# Reading a Nanobody Interface on a Carrier Domain-Containing Protein

The target is a carrier domain-containing protein from Eubacteriales.

Target sequence: MKVVKEVNMENQIKTLLAEILVELFGIDINTLPDEARDYPLLSERFGIEPYQMIIFMETVEEKFGIRVPESAIGERKFNTFNDIAKIIISEKGE

Starting nanobody, numbered sequentially from its first residue: QVQLQESGGGLVQAGGSLRLSCAASGNTSSIQYIGWYRQAPGKEREFVAAIFRGGTTFYADSVKGRFTISRDNAKNTVYLQMNSLKPEDTAVYYCASSGRTYWGQGTQVTVSS

Backbone model:
């Protein structure tokens, strides 16, 4: 029961996160291979300016009703699809 | 907006090579990646290769070691060098960028045995 609900929540989170990437950056993660989900798509190296990351973080917090931990930001844990999804899952499970 | 145009397809014997081109125009400064996709008759469109702004590349397992994606920034063009072609590579090839993807007519690649 709990394992099934956790998987369904994870899939819902990833679906909404993918929609946010399309909306804000035009990145359609569903047309890329699975290893791209561990790629730091949201980094300055790839043309993402700091203000865009702030908007993205605020959108994630608003859409999911969570707070992104400062430790995740300072350690660059908020720049791959999978790492962002893990943070969202962890914060919603509180 | 970004416009993309594929070219370079054709008929080639198995074991041969082709180079596809994806010429980009319009607001190209916002492109995060350009990718190649292909669709064979009766099959779903599948990912082939992508190149990201920072130079990182991804390949489908079926083409690793045979296909190479590259870009020429001066020409705003991304290339797909296809070596050691197999009949299974026969498909219409499409390029697409980050941002809303427009599936144009593509370029036909036919690999004869």
């Amino acid at each position: 029961m709990k394992v099934v609900k956790e998987v369904n929540m994870e899939n819902q989170i990833k679906t909404l996160l993918a929609e946010i990437l399309v909306e804000l950056f035009g990145i359609d993660i569903n047309t890329l291979p699975d290893e791209a989900r561990d790629y730091p798509l949201l980094s300055e190296r790839f043309g993402i300016e700091p203000y865009q990351m702030i908007i993205f973080m605020e959108t994630v917090e608003e859409k999911f009703g969570i707070r992104v931990p400062e430790s995740a930001i300072g350690e660059r844990k908020f720049n791959t699809f999978n790492d962002i999804a893990k943070i969202i899952i962890s914060e919603k499970g509180e | 907006q970004v416009q993309l145009q594929e070219s370079g397809g054709g008929l080639v014997q198995a074991g041969g090579s082709l180079r596809l081109s994806c010429a980009a125009s319009g607001n190209t400064s916002s492109i995060q990646y350009i990718g190649w996709y292909r669709q064979a008759p009766g099959k779903e469109r599948e990912f082939v290769a992508a190149i990201f702004r920072g130079g990182t590349t991804f390949y489908a397992d079926s083409v690793k070691g045979r296909f190479t994606i590259s870009r020429d920034n001066a020409k705003n063009t991304v290339y797909l060098q296809m070596n050691s072609l197999k009949p299974e590579d026969t498909a219409v090839y499409y390029c697409a960028s980050s941002g809303r993807t427009y599936w144009g007519q593509g370029t036909q690649v036919t690999v004869s045995s």

Every structure here, and every gain or loss in binding, is a computed prediction, not a laboratory measurement.

## Threonine 56 to methionine, with phenylalanine 58 to tyrosine

Both positions lie in CDR2. What happens when threonine 56 becomes methionine and phenylalanine 58 becomes tyrosine?

The modelled interface deteriorates sharply, so the starting design remains the current lead. There, Thr56 hydrogen-bonds and packs against the target's Tyr39, while Phe58 covers the target's Pro33, Glu35, Ala36 and Tyr39. The variant yields no reliable binding arrangement. Tyrosine's added hydroxyl may sit poorly against this partly greasy surface, but the pair cannot be separated.

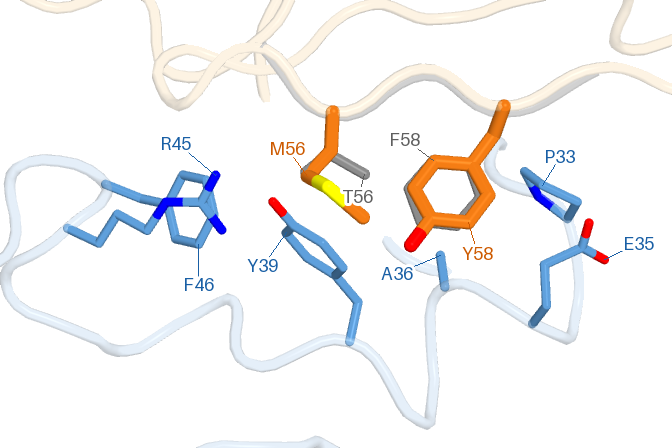
Threonine 56 to methionine and phenylalanine 58 to tyrosine, laid onto the earlier design's pose near the target's Pro33, Glu35, Ala36, Tyr39, Arg45 and Phe46; old side chains are gray, new ones orange and target residues blue. Here and below, any dashes link polar atoms that lie close in one sampled model; the text follows the consensus of the predictions, so the two can differ.

## Threonine 56 to aspartate, with glycine 99 to arginine

Suppose threonine 56 in CDR2 becomes aspartate while glycine 99 in CDR3 becomes arginine. Is the pair expected to help?

It is expected to hurt badly, and the lead stands. Gly99 joins the target's Gly26 through a backbone-to-backbone hydrogen bond, and Thr56 contacts the target's Tyr39. With both replacements, the model finds no dependable placement. A long, charged arginine may crowd the close backbone contact, though aspartate could share the blame.

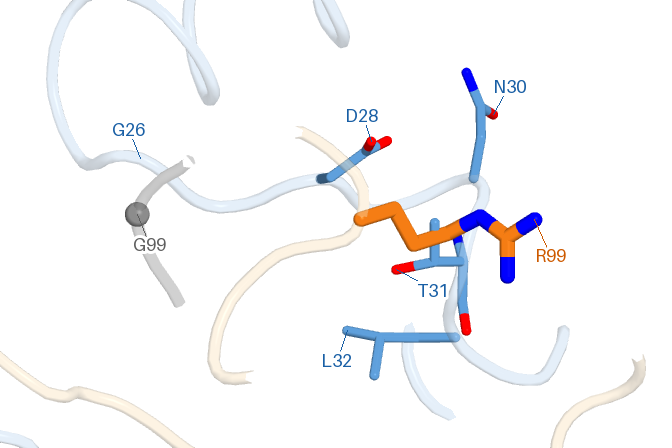
Glycine 99 to arginine, laid onto the earlier design's pose near the target's Gly26, Asp28, Asn30, Thr31 and Leu32.

## Phenylalanine 52 to glycine, with glycine 54 to aspartate

Can CDR2 tolerate phenylalanine 52 to glycine together with glycine 54 to aspartate?

This variant far underperforms the current lead in silico and is set aside. Phe52 packs against the target's Leu32, Tyr39 and Leu41, and the backbone of Gly54 hydrogen-bonds the target's Arg45. Neither contact survives in a trustworthy pose. Glycine has no side chain with which to cover those residues, a likely reason for the loss, but aspartate's share is unknown.

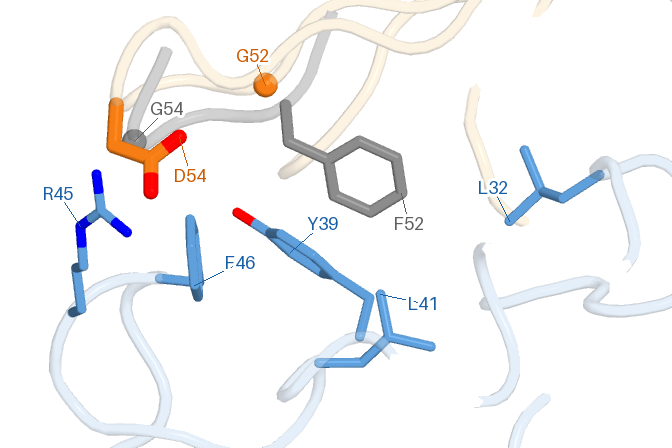
Phenylalanine 52 to glycine and glycine 54 to aspartate, laid onto the earlier design's pose near the target's Leu32, Tyr39, Leu41, Arg45 and Phe46.

## Threonine 56 to leucine, with serine 98 to glycine

What if threonine 56 in CDR2 becomes leucine and serine 98 in CDR3 becomes glycine?

The modelled interface improves, and this variant becomes the current lead. Thr56's hydrogen bond to the target's Tyr39 disappears, but Leu56 packs on Tyr39, Arg45 and Phe46 and gains a backbone-to-backbone hydrogen bond with Arg45. Position 98 only grazes the target's Gly26 before and after. Greasy leucine plausibly suits the aromatic neighbors better, although the glycine's contribution is not isolated.

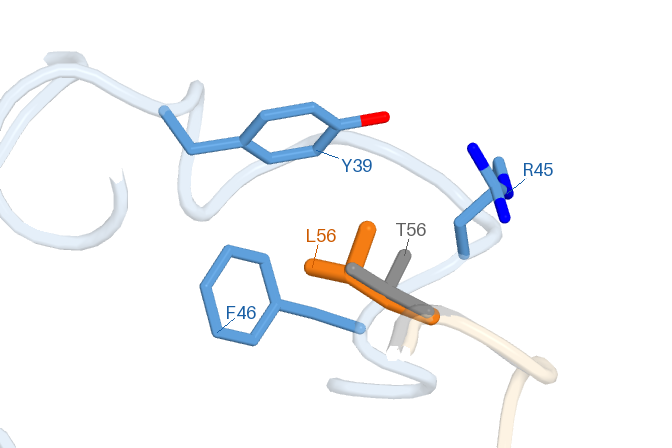
Threonine 56 to leucine, with the old binder laid onto the new pose, near the target's Tyr39, Arg45 and Phe46.

## Glycine 54 to lysine

Glycine 54 in CDR2 now shares a backbone-to-backbone hydrogen bond with the target's Arg45. How does lysine fare there?

The replacement outperforms the current lead in silico and is carried forward. Lys54 packs its side chain on Arg45 instead. Elsewhere the exchange is mixed: Phe58 regains contact with the target's Tyr39 and Tyr37 gains a hydrogen bond to the backbone of Thr31, but Gly55 and Leu56 lose backbone bonds to Arg45. Lysine's length may add useful contact surface; the like charges of lysine and arginine offer no obvious benefit.

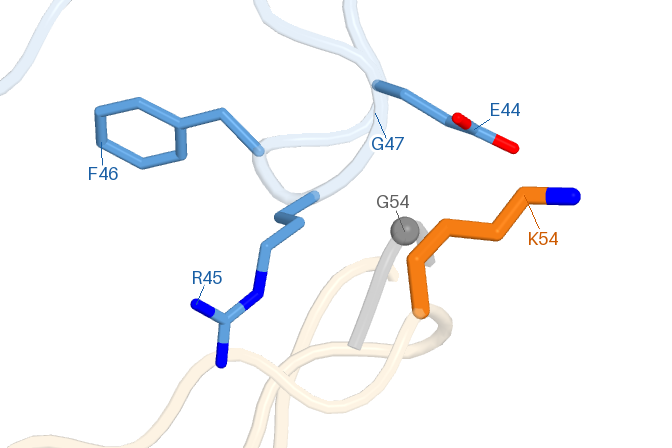
Glycine 54 to lysine near the target's Glu44, Arg45, Phe46 and Gly47.

## Tyrosine 33 to arginine, with phenylalanine 52 to asparagine

Consider tyrosine 33 to arginine in CDR1 alongside phenylalanine 52 to asparagine in CDR2. Does the new combination hold the site?

No: the modelled interface deteriorates severely, and the lead is unchanged. Tyr33 had packed on the target's Ile27 and Leu32 and hydrogen-bonded the backbone of Asp28; Phe52 had covered Ile27, Leu32 and Phe46. The nanobody now adopts a different pose, where Arg33 forms a salt bridge with the target's Glu58 and Asn52 has no steady contact. One charge pairing probably cannot repay the lost greasy packing.

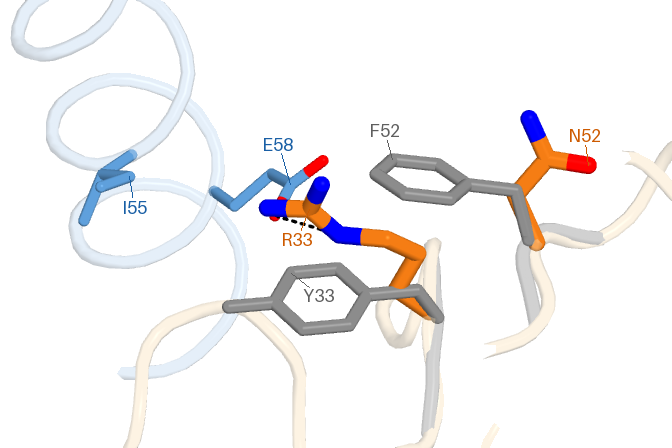
Tyrosine 33 to arginine and phenylalanine 52 to asparagine, with the old binder laid onto the new pose, near the target's Ile55 and Glu58.

## Alanine 50 to tyrosine

Alanine 50, in CDR2, only skims the target's Leu32. Would tyrosine make more of this position?

The replacement is expected to hurt greatly, leaving the lead in place. Instead of adding a contact, it leaves the model without a credible pose. The likely difficulty is size: tyrosine is far bulkier than alanine, and this spot may have little room to spare.

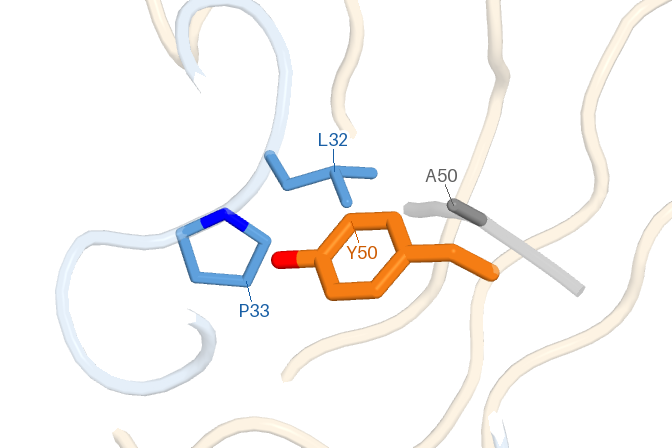
Alanine 50 to tyrosine near the target's Leu32 and Pro33.

## Phenylalanine 58 to valine

If phenylalanine 58 in CDR2 is trimmed to valine, is a smaller greasy side chain enough?

The variant falls far short of the current lead in silico and is not kept. Phe58 spans the target's Pro33, Glu35, Ala36 and Tyr39, and no convincing arrangement remains after the change. Valine is still greasy, so the probable deficit is its smaller size and missing aromatic ring.

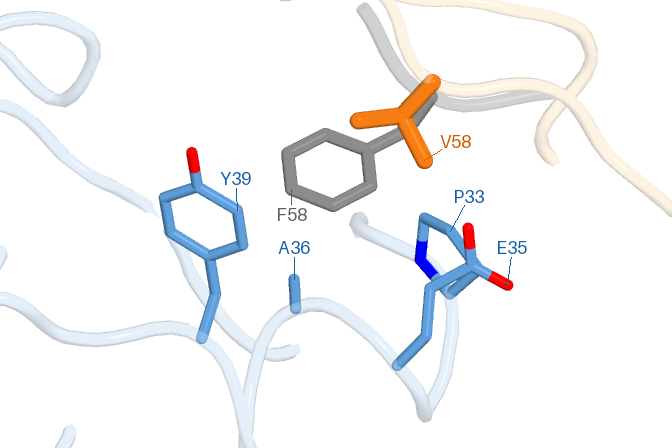
Phenylalanine 58 to valine, laid onto the earlier design's pose near the target's Pro33, Glu35, Ala36 and Tyr39.

## Phenylalanine 52 to arginine, with phenylalanine 58 to leucine

Two CDR2 aromatics change at once: phenylalanine 52 to arginine and phenylalanine 58 to leucine. Can the site accommodate both?

The modelled interface deteriorates heavily, and the lead stays put. Phe52 covers the target's Ile27, Leu32 and Phe46, while Phe58 covers Pro33, Glu35, Ala36 and Tyr39. The model cannot place the variant with any assurance. Arginine puts a positive charge where a greasy ring had been, a plausible handicap, but leucine's effect is not separated from it.

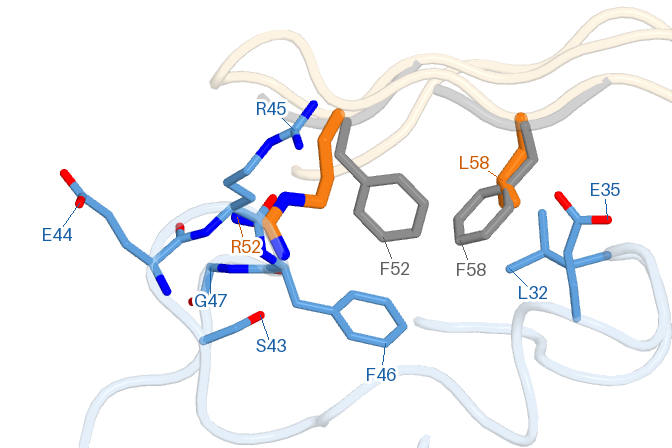
Phenylalanine 52 to arginine and phenylalanine 58 to leucine, laid onto the earlier design's pose near the target's Leu32, Glu35, Ser43, Glu44, Arg45, Phe46 and Gly47.

## Phenylalanine 52 to tyrosine

Now phenylalanine 52 in CDR2 becomes tyrosine, which keeps the ring and adds a hydroxyl. Is that close enough?

It is expected to hurt considerably, so the lead remains as it was. Phe52's packing on the target's Ile27, Leu32 and Phe46 is not recovered in any secure pose. The extra polar group may be unwelcome among these greasy residues. An aromatic ring alone does not appear sufficient.

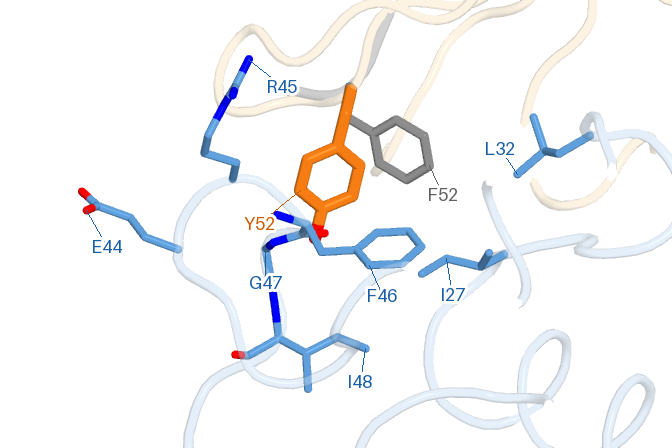
Phenylalanine 52 to tyrosine, laid onto the earlier design's pose near the target's Ile27, Leu32, Glu44, Arg45, Phe46, Gly47 and Ile48.

## Phenylalanine 52 to leucine

What about the opposite compromise at CDR2, phenylalanine 52 to leucine, which stays greasy but gives up the ring?

This replacement also underperforms in silico by a wide margin, and the lead is retained. The contacts with the target's Ile27, Leu32 and Phe46 again have no reliable successor. Leucine's smaller, nonaromatic side chain probably covers this surface less fully.

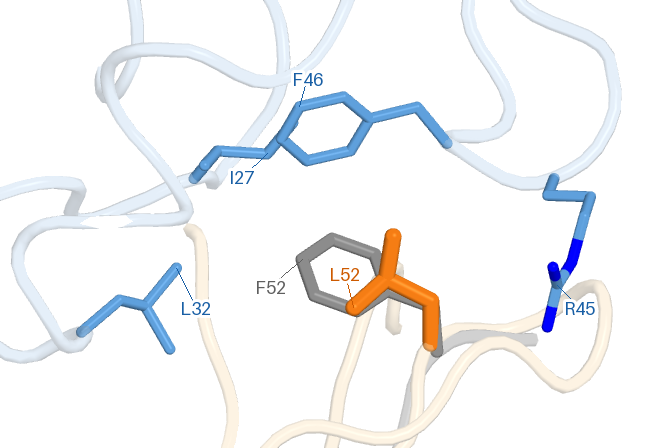
Phenylalanine 52 to leucine, laid onto the earlier design's pose near the target's Ile27, Leu32, Arg45 and Phe46.

## Glycine 98 to leucine

Glycine 98 in CDR3 lightly brushes the target's Gly26 and Asp28. Could leucine turn that into firmer contact?

The modelled interface deteriorates markedly, and glycine is kept in the lead. No dependable pose emerges with Leu98. Added bulk is the likeliest problem, since glycine carries no side chain and leucine must fit one in.

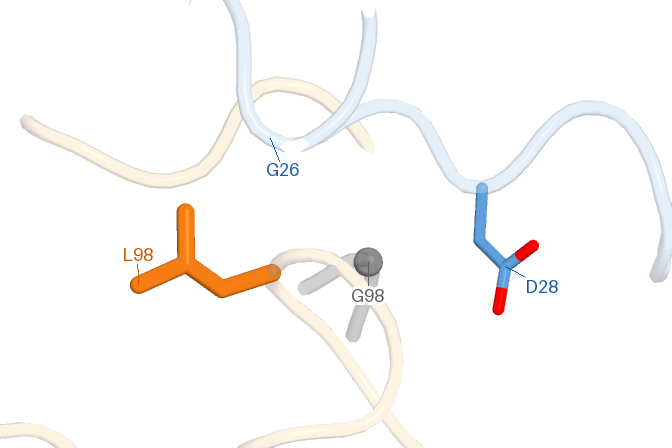
Glycine 98 to leucine near the target's Gly26 and Asp28.

## Leucine 56 to serine

Leucine 56, in CDR2, packs on the target's Tyr39, Arg45 and Phe46. How does the small, polar serine compare?

It is expected to hurt substantially, so leucine stays. Ser56 hydrogen-bonds the backbone of the target's Arg45 and packs on that residue, but contact with Tyr39 and Phe46 is gone. Nearby, Lys54 swaps its packing on Arg45 for a salt bridge with the target's Glu49, Thr57 gains a backbone hydrogen bond to Arg45, and Phe58 packs on Arg45. Lost greasy cover is a reasonable explanation, though the contacts alone do not account for so large a drop.

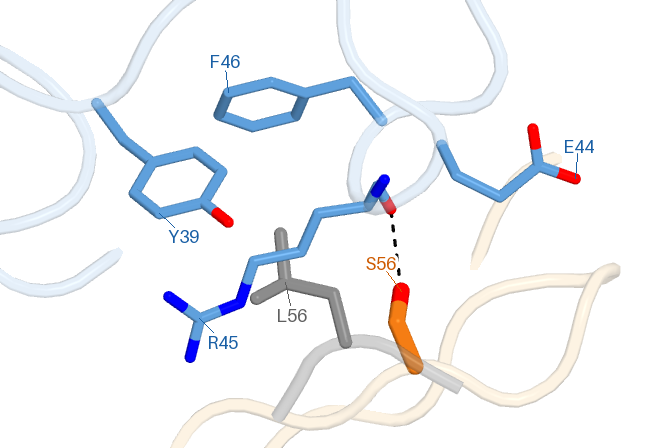
Leucine 56 to serine near the target's Tyr39, Glu44, Arg45 and Phe46.

## Tyrosine 33 to arginine

With phenylalanine 52 left intact, how does tyrosine 33 to arginine in CDR1 perform by itself?

The variant trails the current lead badly in silico and goes no further. Tyr33 packs on the target's Ile27 and Leu32 and hydrogen-bonds the backbone of Asp28; Arg33 gives no trustworthy pose. A flexible, charged chain is probably a poor substitute for an aromatic ring against those greasy residues.

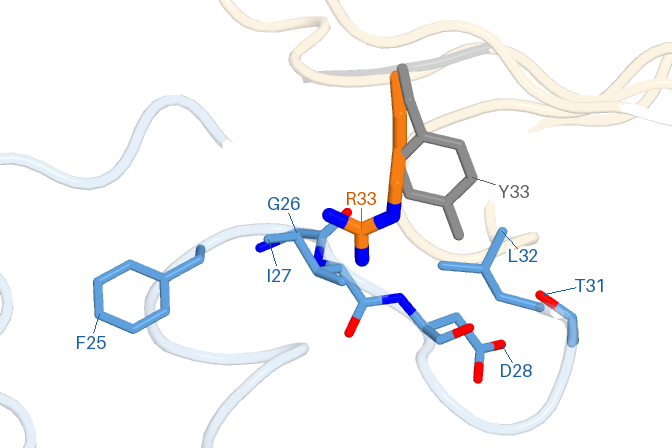
Tyrosine 33 to arginine, laid onto the earlier design's pose near the target's Phe25, Gly26, Ile27, Asp28, Thr31 and Leu32.

## Phenylalanine 52 to isoleucine, with tyrosine 59 to serine

In CDR2, phenylalanine 52 becomes isoleucine and tyrosine 59 becomes serine. Does this pair preserve the interface?

The modelled interface deteriorates profoundly, and the lead carries on unchanged. Phe52 touches the target's Ile27, Leu32 and Phe46, whereas Tyr59 has no steady target contact to lose. No sound placement is found. Isoleucine's lack of a ring may matter, but an indirect effect of serine cannot be excluded.

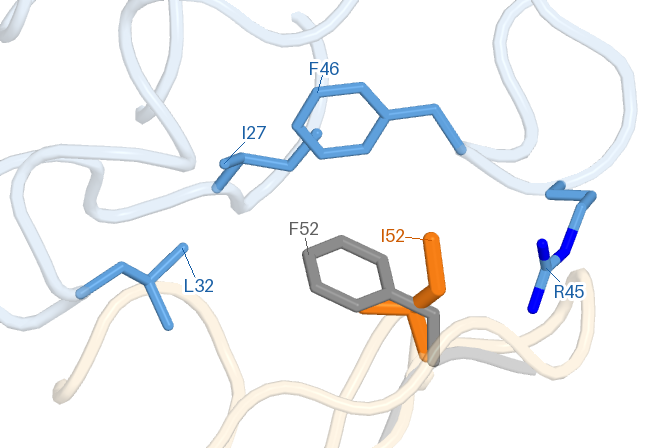
Phenylalanine 52 to isoleucine, laid onto the earlier design's pose near the target's Ile27, Leu32, Arg45 and Phe46.

## Phenylalanine 58 to methionine

Methionine is long, greasy and flexible. Can it stand in for phenylalanine 58 in CDR2?

The replacement is expected to hurt strongly, and the lead keeps phenylalanine. Coverage of the target's Pro33, Glu35, Ala36 and Tyr39 is not reproduced in a convincing pose. Since methionine is greasy too, the missing aromatic ring is the more likely issue.

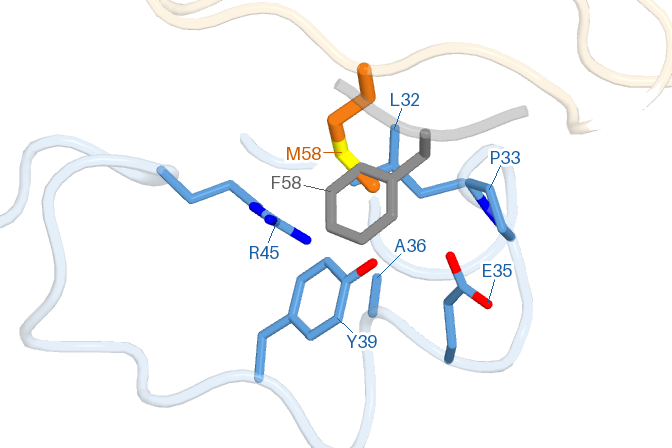
Phenylalanine 58 to methionine near the target's Leu32, Pro33, Glu35, Ala36, Tyr39 and Arg45.

## Phenylalanine 52 to histidine

Histidine is aromatic but more polar. What becomes of the CDR2 contact when phenylalanine 52 is changed to histidine?

In silico, the variant underperforms the current lead by a large margin and is dropped. The packing on the target's Ile27, Leu32 and Phe46 has no dependable replacement. Histidine's polarity probably makes it a weaker match for this greasy cluster.

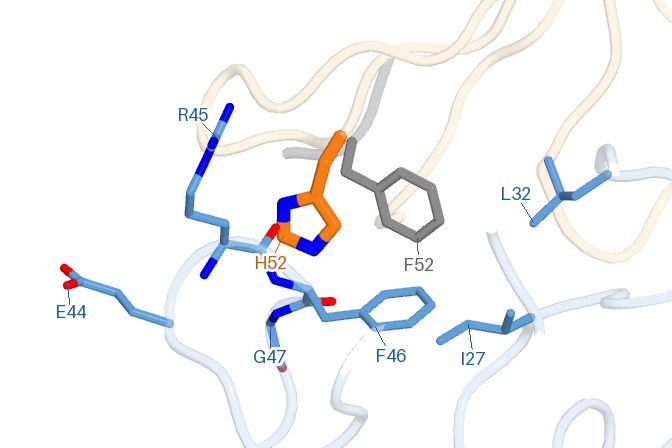
Phenylalanine 52 to histidine, laid onto the earlier design's pose near the target's Ile27, Leu32, Glu44, Arg45, Phe46 and Gly47.

## Glutamine 32 to methionine

Glutamine 32 in CDR1 makes only marginal contact with the target's Phe25, Ile27, Phe46 and Gly47. What does methionine do here?

The modelled interface improves, and the variant becomes the current lead. Met32 packs on Ile27 and Gly47, while Tyr37 loses its hydrogen bond to the backbone of the target's Thr31. Exchanging a polar side chain for a greasy one plausibly suits Ile27, enough to outweigh that loss.

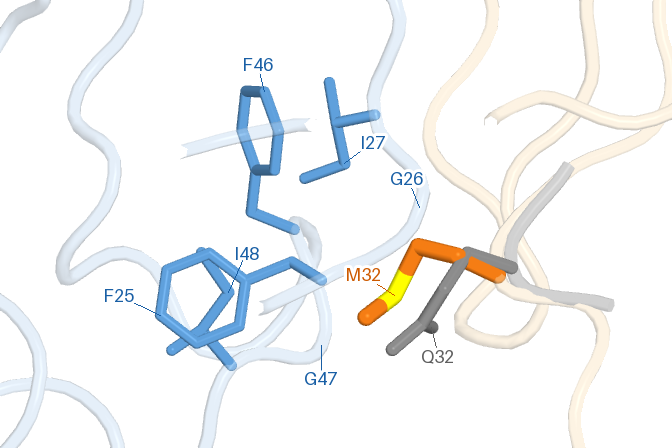
Glutamine 32 to methionine near the target's Phe25, Gly26, Ile27, Phe46, Gly47 and Ile48.

## Tyrosine 33 to aspartate

Finally, tyrosine 33 in CDR1 becomes aspartate. Can a short, acidic side chain serve at this position?

It is expected to hurt severely, and the lead is not displaced. Tyr33's packing on the target's Ile27 and Leu32 and its hydrogen bond to the backbone of Asp28 give way to no reliable pose. Aspartate lacks the ring needed to cover the greasy pair, the probable cause.

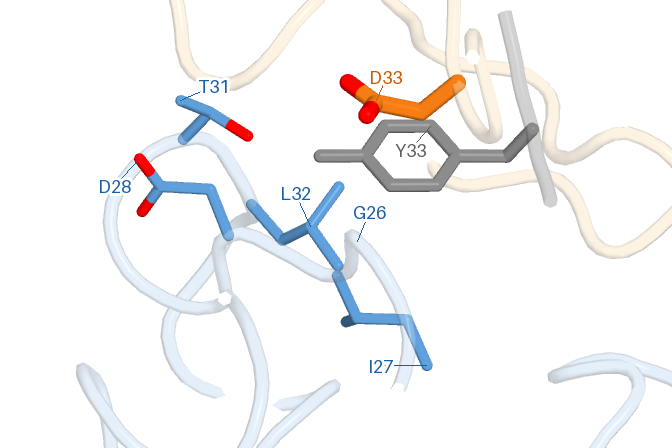
Tyrosine 33 to aspartate near the target's Gly26, Ile27, Asp28, Thr31 and Leu32.

## The best design and what this target wants

The overall best is the glutamine 32 to methionine variant, which also carries leucine 56, glycine 98 and lysine 54. It is predicted to be far better than the starting design, with moderate confidence in its modelled interface.

Final design: QVQLQESGGGLVQAGGSLRLSCAASGNTSSIMYIGWYRQAPGKEREFVAAIFRKGLTFYADSVKGRFTISRDNAKNTVYLQMNSLKPEDTAVYYCASGGRTYWGQGTQVTVSS

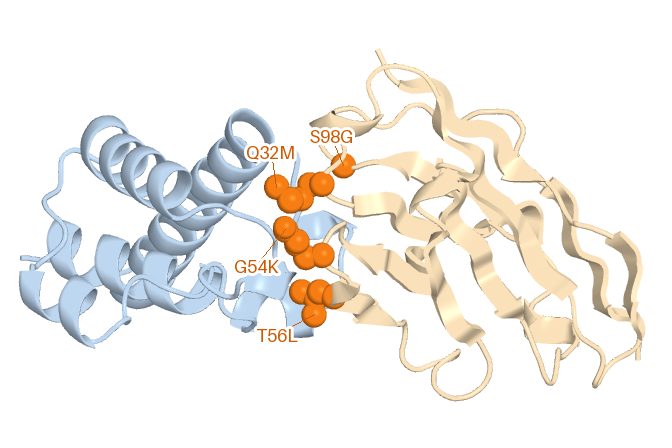
The whole final complex, with the target pale blue, the binder pale orange and the side chains that differ from the start shown as orange spheres.

The predictions favor a largely greasy, aromatic interface. Keep phenylalanine at 52, facing the target's Ile27, Leu32 and Phe46: tyrosine, leucine and histidine each fail alone, so neither a ring nor greasiness seems enough by itself. Keep phenylalanine at 58, over Pro33, Glu35, Ala36 and Tyr39; valine and methionine fail alone, while tyrosine and leucine were tried only in pairs. Tyrosine belongs at 33, where arginine and aspartate both fail alone.

Around that core, favor greasy side chains at 32 and 56. Methionine beats glutamine at 32, and leucine far outdoes serine at 56, though its gain over threonine came alongside glycine 98. Lysine is favored over glycine at 54, for reasons the contacts only partly explain.

Avoid bulk at 50 and 98, where tyrosine and leucine respectively fail. Glycine 99, bonded through its backbone to the target's Gly26, is also best left alone, more tentatively, because arginine was tried only with a second change. Tyr37 and Phe47, which contact the target's Thr31 and its Leu32 and Pro33, and Lys64, which forms a salt bridge with Glu35, were never varied; keeping them is prudent, not proven.